# Mutating a nanobody against GFA

The target was the glutathione-dependent formaldehyde-activating protein GFA from Pseudomonadota.

Target sequence: MTQDYTGSCLCGAIAFELTGDIAAFFLCYCSRCRKGTGSAHAANLFAPDALIYWTRGAEHLRQYQHNNSRHCRSFCPTCASPMPQVQPDCIVIPAGCLDQVPEVPISAGICWSDRAKWVDGIAAADKTDGLPQNHSRR

Starting nanobody (VHH), numbered sequentially along the chain: QVQLQESGGGLVQPGGSLRLSCAASGSIFRILQTGWYRQVPGKERELVATISSKGRTRFADSARGRFTISRGNAKNTVYLQMNNLKPEDTAVYYCWSFVLGSSSPFTWGQGTQVTVSS

Predicted starting complex, target first:
């Protein structure tokens, strides 16, 4: 049976449905992916046989192709959310734009040697359930 | 730039059939996905059918079993065969395409009116 997903950008101007199997879930730590997300990595799902079904606002989508590389980003120009990218052989889906948990586990962290060094501290960092609280202790 | 031209709309009786065509021009782009939306006055656009570059298709529940979508031999033309038409199918039908090589990859045409009148 095919799997169905829904998703949208942050502002809601763009929405979609995705039908098909996800073949891989990669976290890419290369510098282009870090610059593209403004964060430690890009978390992307790769779906070579999926069909995307734009339910709202697909005409607003913009793409950026970085010269002399395979790096391409699809995004909402209003809120900057990364959006699915349709490629000739695959749909590339930013995991954060999906409403459901992907049914595949993370396959790998790729380009790991390029990671920002602060990534190594994430596991040890304090975790809070909300915003950090001020403490008056000294 | 890619331009889309719809044709094949018109007035038809309930139970009838129409074949819509969508021709793409502007040949420097490759169409990766295409399909049809429709819009009823006062409502948001409804996705009717889509077809991928590999020929995979999906239909809205309202169209399943009555409509088929296909591509022409050159793959720059897409057809929507609509059978057993109902008054609820009355709408403006828009062809859309998702194309490679554009900073604005989604495009759609001017629309063609389909009217199913009892």
């Amino acid at each position: 049976m095919t799997q169905d997903y829904t998703g949208s950008c942050l502002c809601g101007a763009i929405a979609f449905e995705l039908t098909g199997d996800i073949a891989a879930f990669f976290l890419c730590y290369c510098s282009r992916c870090r610059k593209g997300t403004g964060s430690a990595h890009a978390a992307n799902l790769f779906a070579p046989d999926a069909l995307i079904y734009w339910t709202r606002g697909a005409e607003h989508l913009r793409q950026y192709q970085h010269n002399n590389s395979r790096h391409c980003r699809s995004f909402c120009p209003t809120c900057a959310s990364p959006m699915p990218q349709v490629q000739p052989d695959c749909i590339v889906i930013p995991a954060g734009c999906l409403d459901q948990v992907p049914e595949v586990p993370i396959s790998a962290g790729i380009c790991w040697s390029d990671r920002a060094k602060w990534v190594d501290g994430i596991a040890a960092a304090d975790k809070t359930d909300g915003l950090p609280q001020n403490h008056s202790r000294r | 730039q890619v331009q889309l031209q719809e044709s094949g709309g018109g007035l038809v009786q309930p139970g009838g059939s129409l074949r819509l065509s969508c021709a793409a021009s502007g040949s420097i782009f490759r169409i990766l996905q295409t399909g049809w939306y429709r819009q009823v006055p006062g409502k948001e656009r409804e996705l009717v059918a889509t077809i991928s570059s590999k020929g995979r298709t999906r239909f809205a529940d309202s169209a399943r079993g009555r409509f088929t979508i296909s591509r022409g031999n050159a793959k720059n033309t897409v057809y929507l065969q609509m059978n057993n038409l109902k008054p609820e199918d009355t709408a403006v039908y828009y062809c859309w395409s998702f194309v490679l090589g554009s900073s604005s990859p989604f495009t759609w045409g001017q629309g063609t009116q389909v009217t199913v009148s009892s």

All structures and binding effects described here were predicted by computation, and none was measured.

## 1. T50S, S52M and S103Q

Set against a variant carrying T50S, S52M and S103Q, the starting design was predicted to be the better binder, and it remained the baseline.

In the binder's CDR2, T50 had rested against target L51, which S52 only grazed. In CDR3, S103 had shared a backbone-to-backbone hydrogen bond with target Q63. The variant could not be placed reliably on the target, so its contacts were unknown. Removing a methyl group at 50 or adding a long side chain at 52 may have disturbed the fit around L51, but no mutation could be blamed individually.

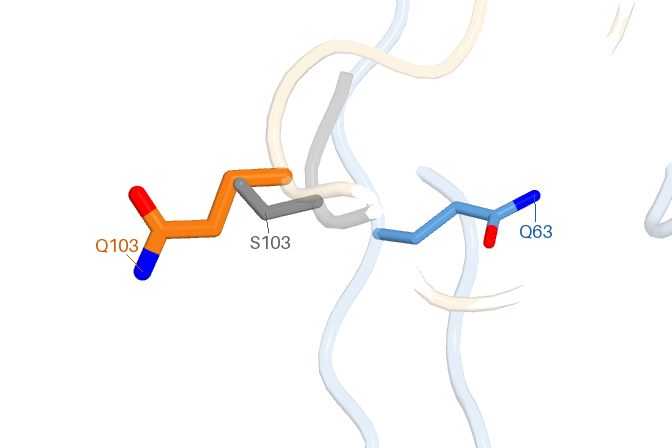
Binder mutation S103Q beside target Q63, with the old side chain in gray, the new one in orange and the target in blue. Here and below, any dashes link polar atoms that lie close in one sampled model; a bond that most other predictions lack is treated as absent in the text.

## 2. F98L, S104R and F106L

The computed verdict on F98L, S104R and F106L together was detrimental, and the baseline stood.

Binder F98 had packed against target W54, L61 and V86, while binder F106 lay on the helical target residues A58 and E59. Binder S104 had touched target R62 and hydrogen-bonded to it. No dependable binding orientation emerged for the variant, so the effect of shrinking two aromatic side chains could not be separated from that of adding arginine.

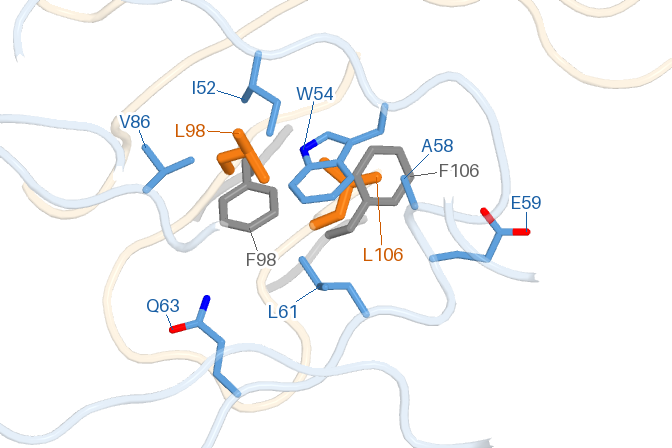
Binder mutations F98L and F106L, with target residues including W54, A58, E59, L61 and V86.

## 3. S104E

S104E left the nanobody a weaker predicted binder and was discarded.

Replacing serine's hydrogen bond to target R62 with a salt bridge would seem chemically reasonable. Yet the glutamate variant had no well-defined placement on the target, and no contacts were available to explain the loss. A neighboring opposite charge was not enough to make the mutation favorable.

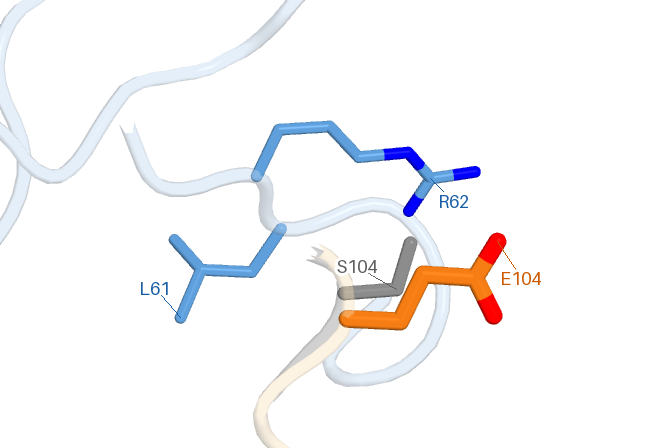
Binder mutation S104E near target L61 and R62.

## 4. S52D, R56E and P105R

With S52D, R56E and P105R, predicted affinity fell far below the baseline, which was retained.

Binder R56 had hydrogen-bonded to the backbone of target D49, and binder S52 had brushed target L51. Binder P105 had nestled against target L61, R62 and Q63. The variant's position was uncertain, leaving only inferences: two new carboxylates may have been repelled by the acidic D49, and losing proline may have loosened CDR3.

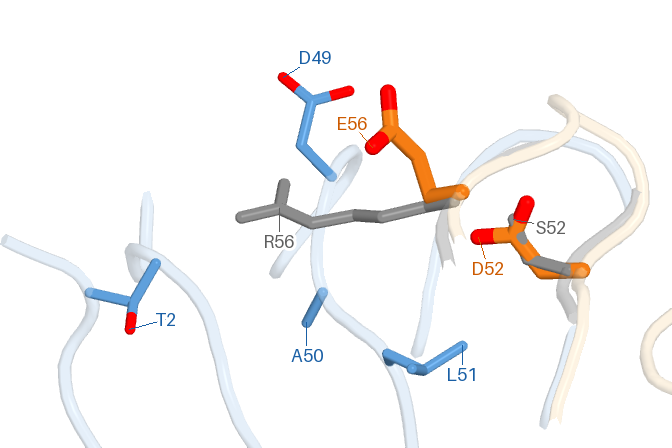
Binder mutations R56E and S52D, with the variant overlaid on the earlier design's pose near target D49, A50 and L51.

## 5. I28T and S104K

Once I28T and S104K were introduced, the baseline was outperformed in predicted binding. Both mutations were carried forward.

Binder position 28, in CDR1, made no lasting target contact before or after. Binder K104 still packed against target R62, but it gave up serine's hydrogen bond and brought two positive charges close together. Elsewhere, binder T50 gained packing against target Y53, and binder S53 gained a hydrogen bond to the backbone of target P88, while binder R58 stopped packing against target E17.

The local chemistry at 104 did not explain the improvement. A small adjustment across the interface may have contributed, and neither mutation could be credited alone.

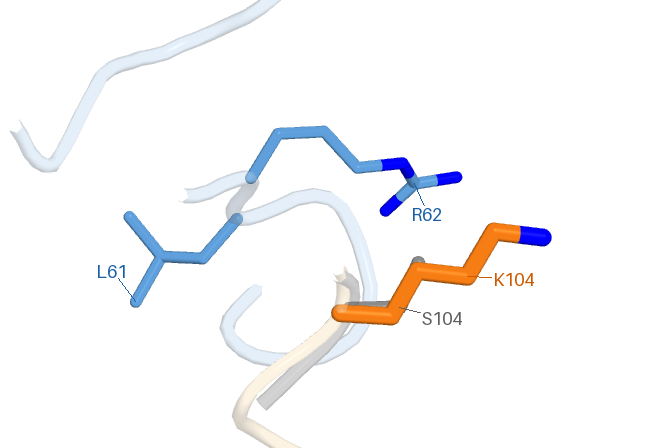
Binder mutation S104K near target L61 and R62.

## 6. L32G, R56E and F98L

The combination of L32G, R56E and F98L was judged strongly detrimental to modelled binding and was dropped.

Binder L32, in CDR1, had covered target V86, Q87 and P88. Binder R56 had engaged target L51 and the D49 backbone, and binder F98 had contacted target W54, A58, L61 and V86. The variant yielded no trustworthy complex. Glycine and leucine together may have left too little packing around V86, while R56E reversed a charge beside D49. Both large losses so far had included R56E, although always with other mutations.

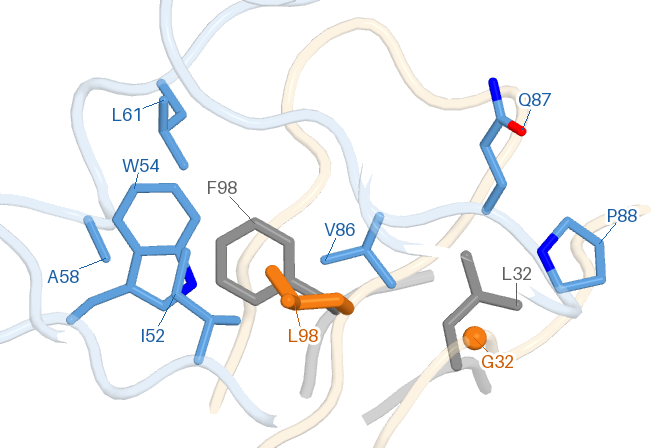
Binder mutations F98L and L32G, with target residues including W54, L61, V86, Q87 and P88.

## 7. R56N and K104E

R56N and K104E made the nanobody a weaker binder in the prediction, so neither was kept.

Binder N56 preserved arginine's hydrogen bond to the target D49 backbone and its packing against target L51. Binder E104 stayed against target R62 and replaced the like-charge pairing with a salt bridge. Binder S53, however, lost its hydrogen bond to the target P88 backbone. That loss may have mattered, but the contacts at the mutated positions gave no reason for the decline.

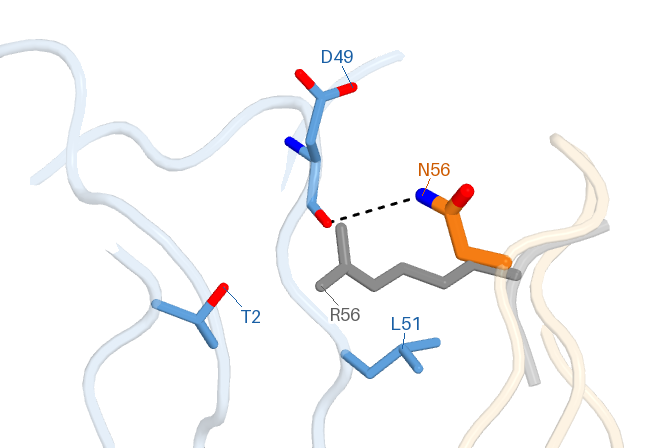
Binder mutation R56N with target T2, D49 and L51.

## 8. R56K, K104R and F106Y

For the R56K, K104R and F106Y variant, expected affinity stayed about level, and the baseline was unchanged.

These conservative mutations preserved most contacts. Binder K56 held on to target D49 and L51, and binder R104 lay against the like-charged target R62. Binder Y106 kept target A58 but lost E59, which binder W108 now touched. Binder R45 gained a hydrogen bond to the target W54 backbone, while binder T50 and R58 ceased packing against target Y53. The gains and losses plausibly cancelled.

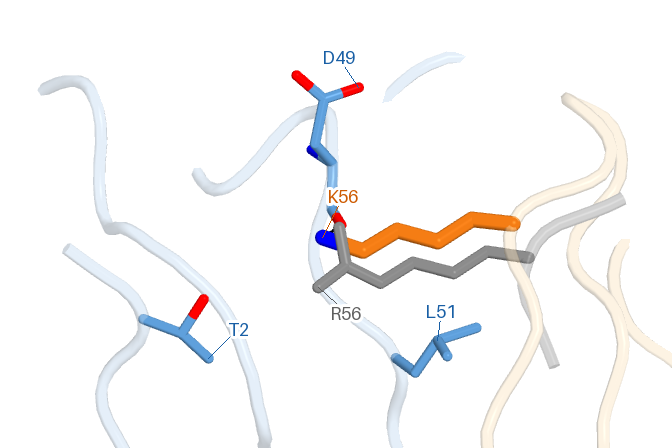
Binder mutation R56K with target T2, D49 and L51.

## 9. L32T, F98L and L100F

With L32T, F98L and L100F in place, the variant was predicted to outperform the baseline and replaced it.

Binder T32 and L98 each retained only target V86 from their predecessors' broader contacts. In contrast, binder F100 spread across target V86, Q87 and P88, where leucine had merely skimmed P88. In CDR2, binder S52 gained contacts with target D49 and L51, and binder K54 packed against D49. Binder T50 lost target Y53, and binder S53 and K54 lost their hydrogen bonds to the target backbone.

The larger ring at 100 may have compensated for the smaller residues at 32 and 98, although its effect was not isolated. F98L had appeared in two unfavorable combinations, so this step showed why a mutation should not be dismissed on grouped results alone.

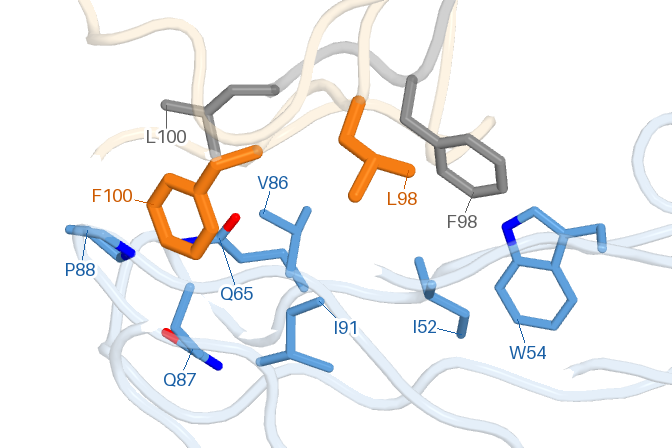
Binder mutations F98L and L100F, with target residues including W54, V86, Q87 and P88.

## 10. K104E

Assessed alone, K104E was computed to be strongly detrimental, and lysine stayed.

Binder E104 packed against target R62 as lysine had, this time forming no salt bridge. Relieving the like-charge pairing might have been expected to help, so the contacts did not account for the result. Glutamate here had now accompanied a loss in three backgrounds. Possible reasons included the cost of partly removing its carboxylate from water and repulsion from target E59.

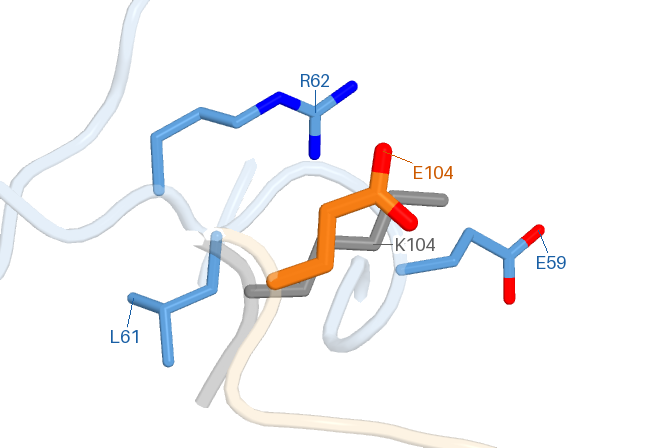
Binder mutation K104E with target E59, L61 and R62.

## 11. Q33D

Q33D left the nanobody a stronger predicted binder and became part of the baseline.

In CDR1, binder Q33 had packed against target L51 and I52 and hydrogen-bonded to the I52 backbone. The shorter D33 made only glancing contact with target I52 and V86. Meanwhile, binder T32 extended its packing to target Q87 and P88, and the backbone of binder framework residue L47 gained a hydrogen bond to target Y53. Binder S52 and K54 lost the contacts acquired in step 9.

The benefit belonged to this one mutation but appeared indirect. A shorter side chain may have let neighboring parts of the binder settle more favorably.

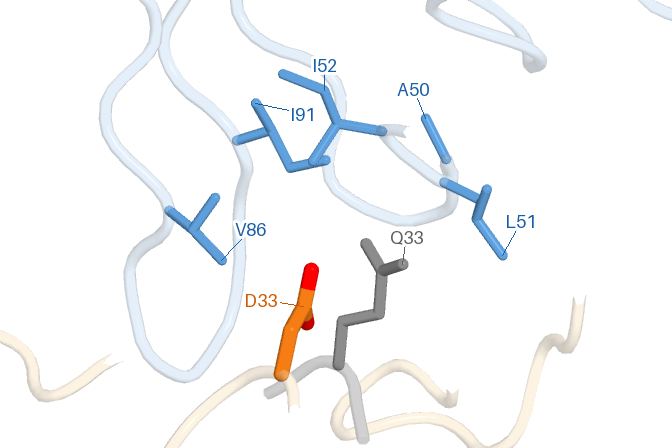
Binder mutation Q33D, with target residues including L51, I52 and V86.

## 12. S103F

For S103F, computed affinity remained close to that of the baseline, which kept its serine.

Binder F103 preserved the backbone-to-backbone hydrogen bond with target Q63 and added packing against target R62. The backbone of binder S102 also gained a hydrogen bond to Q63. These additions brought no clear advantage, suggesting that the backbone at 103 mattered more than its side chain.

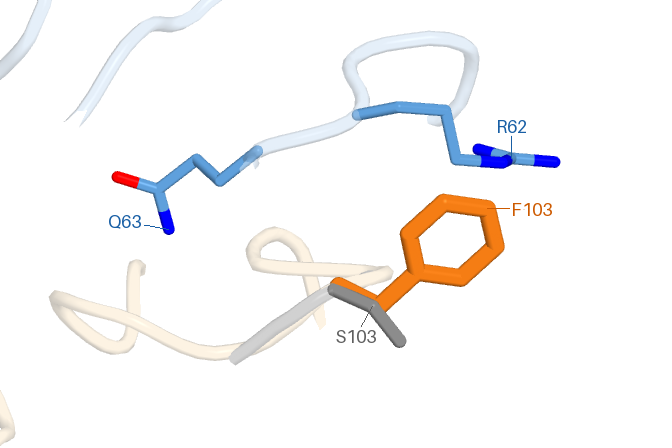
Binder mutation S103F beside target R62 and Q63.

## 13. R58K

When R58K was introduced, the baseline was roughly matched in predicted binding, and arginine was retained.

Lysine at this CDR2 position reproduced both the salt bridge to target E17 and the packing against target L51 and Y53. A positive charge on a long, partly nonpolar side chain appeared sufficient, whichever residue supplied it.

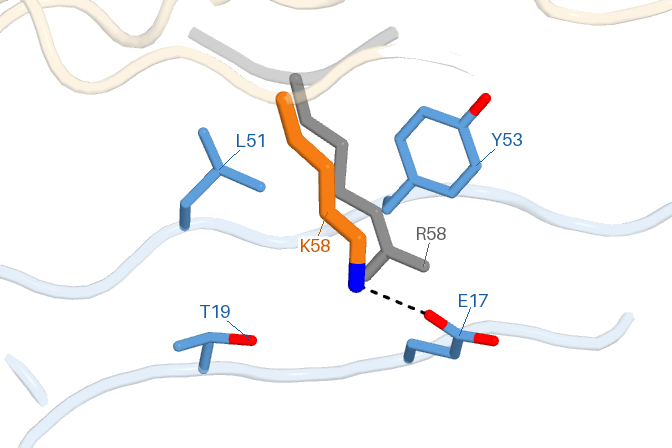
Binder mutation R58K with target E17, T19, L51 and Y53.

## 14. K104Q

The prediction rated K104Q inconsequential, and it was not adopted.

Binder Q104 kept the packing against target R62 without the like-charge pairing. Positive charge therefore seemed unnecessary here. Because glutamine closely resembles glutamate in shape, the result also pointed to negative charge as the likely problem with E104.

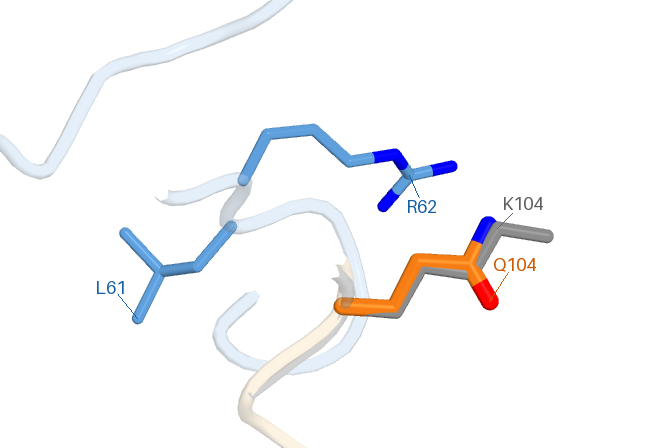
Binder mutation K104Q near target L61 and R62.

## 15. S103N

S103N left the nanobody an about equally good binder in the model, so the baseline stood.

Binder N103 maintained serine's backbone-to-backbone hydrogen bond with target Q63, although the backbone of binder V99 lost its own bond to that residue. As with phenylalanine, the tolerance was consistent with a contact made through the main chain.

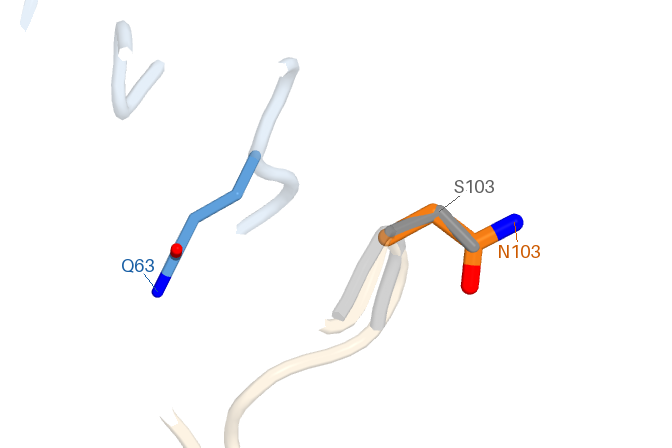
Binder mutation S103N beside target Q63.

## The best design and what the predictions favored

The best design came from step 11 and carried I28T, L32T, Q33D, F98L, L100F and S104K. It was predicted to bind far better than the starting nanobody, and its interface was modelled with confidence.

Final sequence: QVQLQESGGGLVQPGGSLRLSCAASGSTFRITDTGWYRQVPGKERELVATISSKGRTRFADSARGRFTISRGNAKNTVYLQMNNLKPEDTAVYYCWSLVFGSSKPFTWGQGTQVTVSS

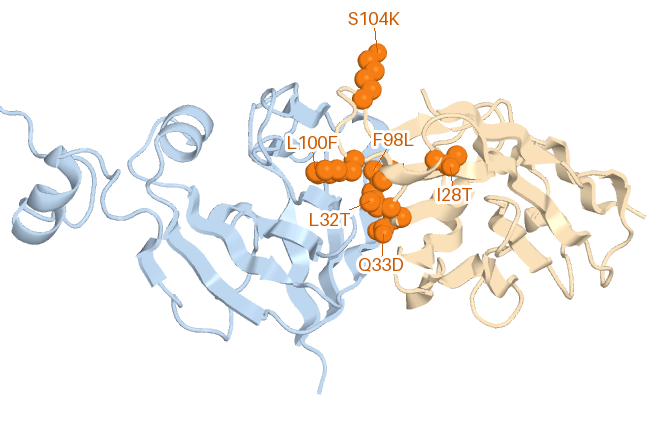
The whole final complex, with the target in pale blue, the binder in pale orange and side chains that differ from the start as orange spheres.

The predictions favored broad coverage of the target around V86 and P88. In the final model, binder F100 lay against target C72, Q85, Q87 and P88, binder T32 covered target V86 through P88, and binder L98 touched target W54 and V86. This aromatic ring, small threonine and aliphatic side chain were supported as a set. Nearby, the short aspartate was preferred to glutamine at binder position 33.

Along CDR3, the backbones of binder V99, G101 and S103 hydrogen-bonded to target Q63, and position 103 accepted serine, asparagine or phenylalanine. Binder position 104 suited lysine or glutamine lying against target R62. Binder P105 covered target L61 through Q63, and the ring of binder F106 rested on target A58 and E59.

In CDR2, the favored design used long, positive side chains to cross target L51 and reach acidic partners. Binder R56 ended up in a salt bridge with target D49, and either arginine or lysine at binder position 58 paired with target E17.

The predictions argued most clearly against glutamate at binder position 104. They also strongly disfavored the combinations that joined R56E with S52D and P105R, or with L32G and F98L, although the individual contributions remained unresolved.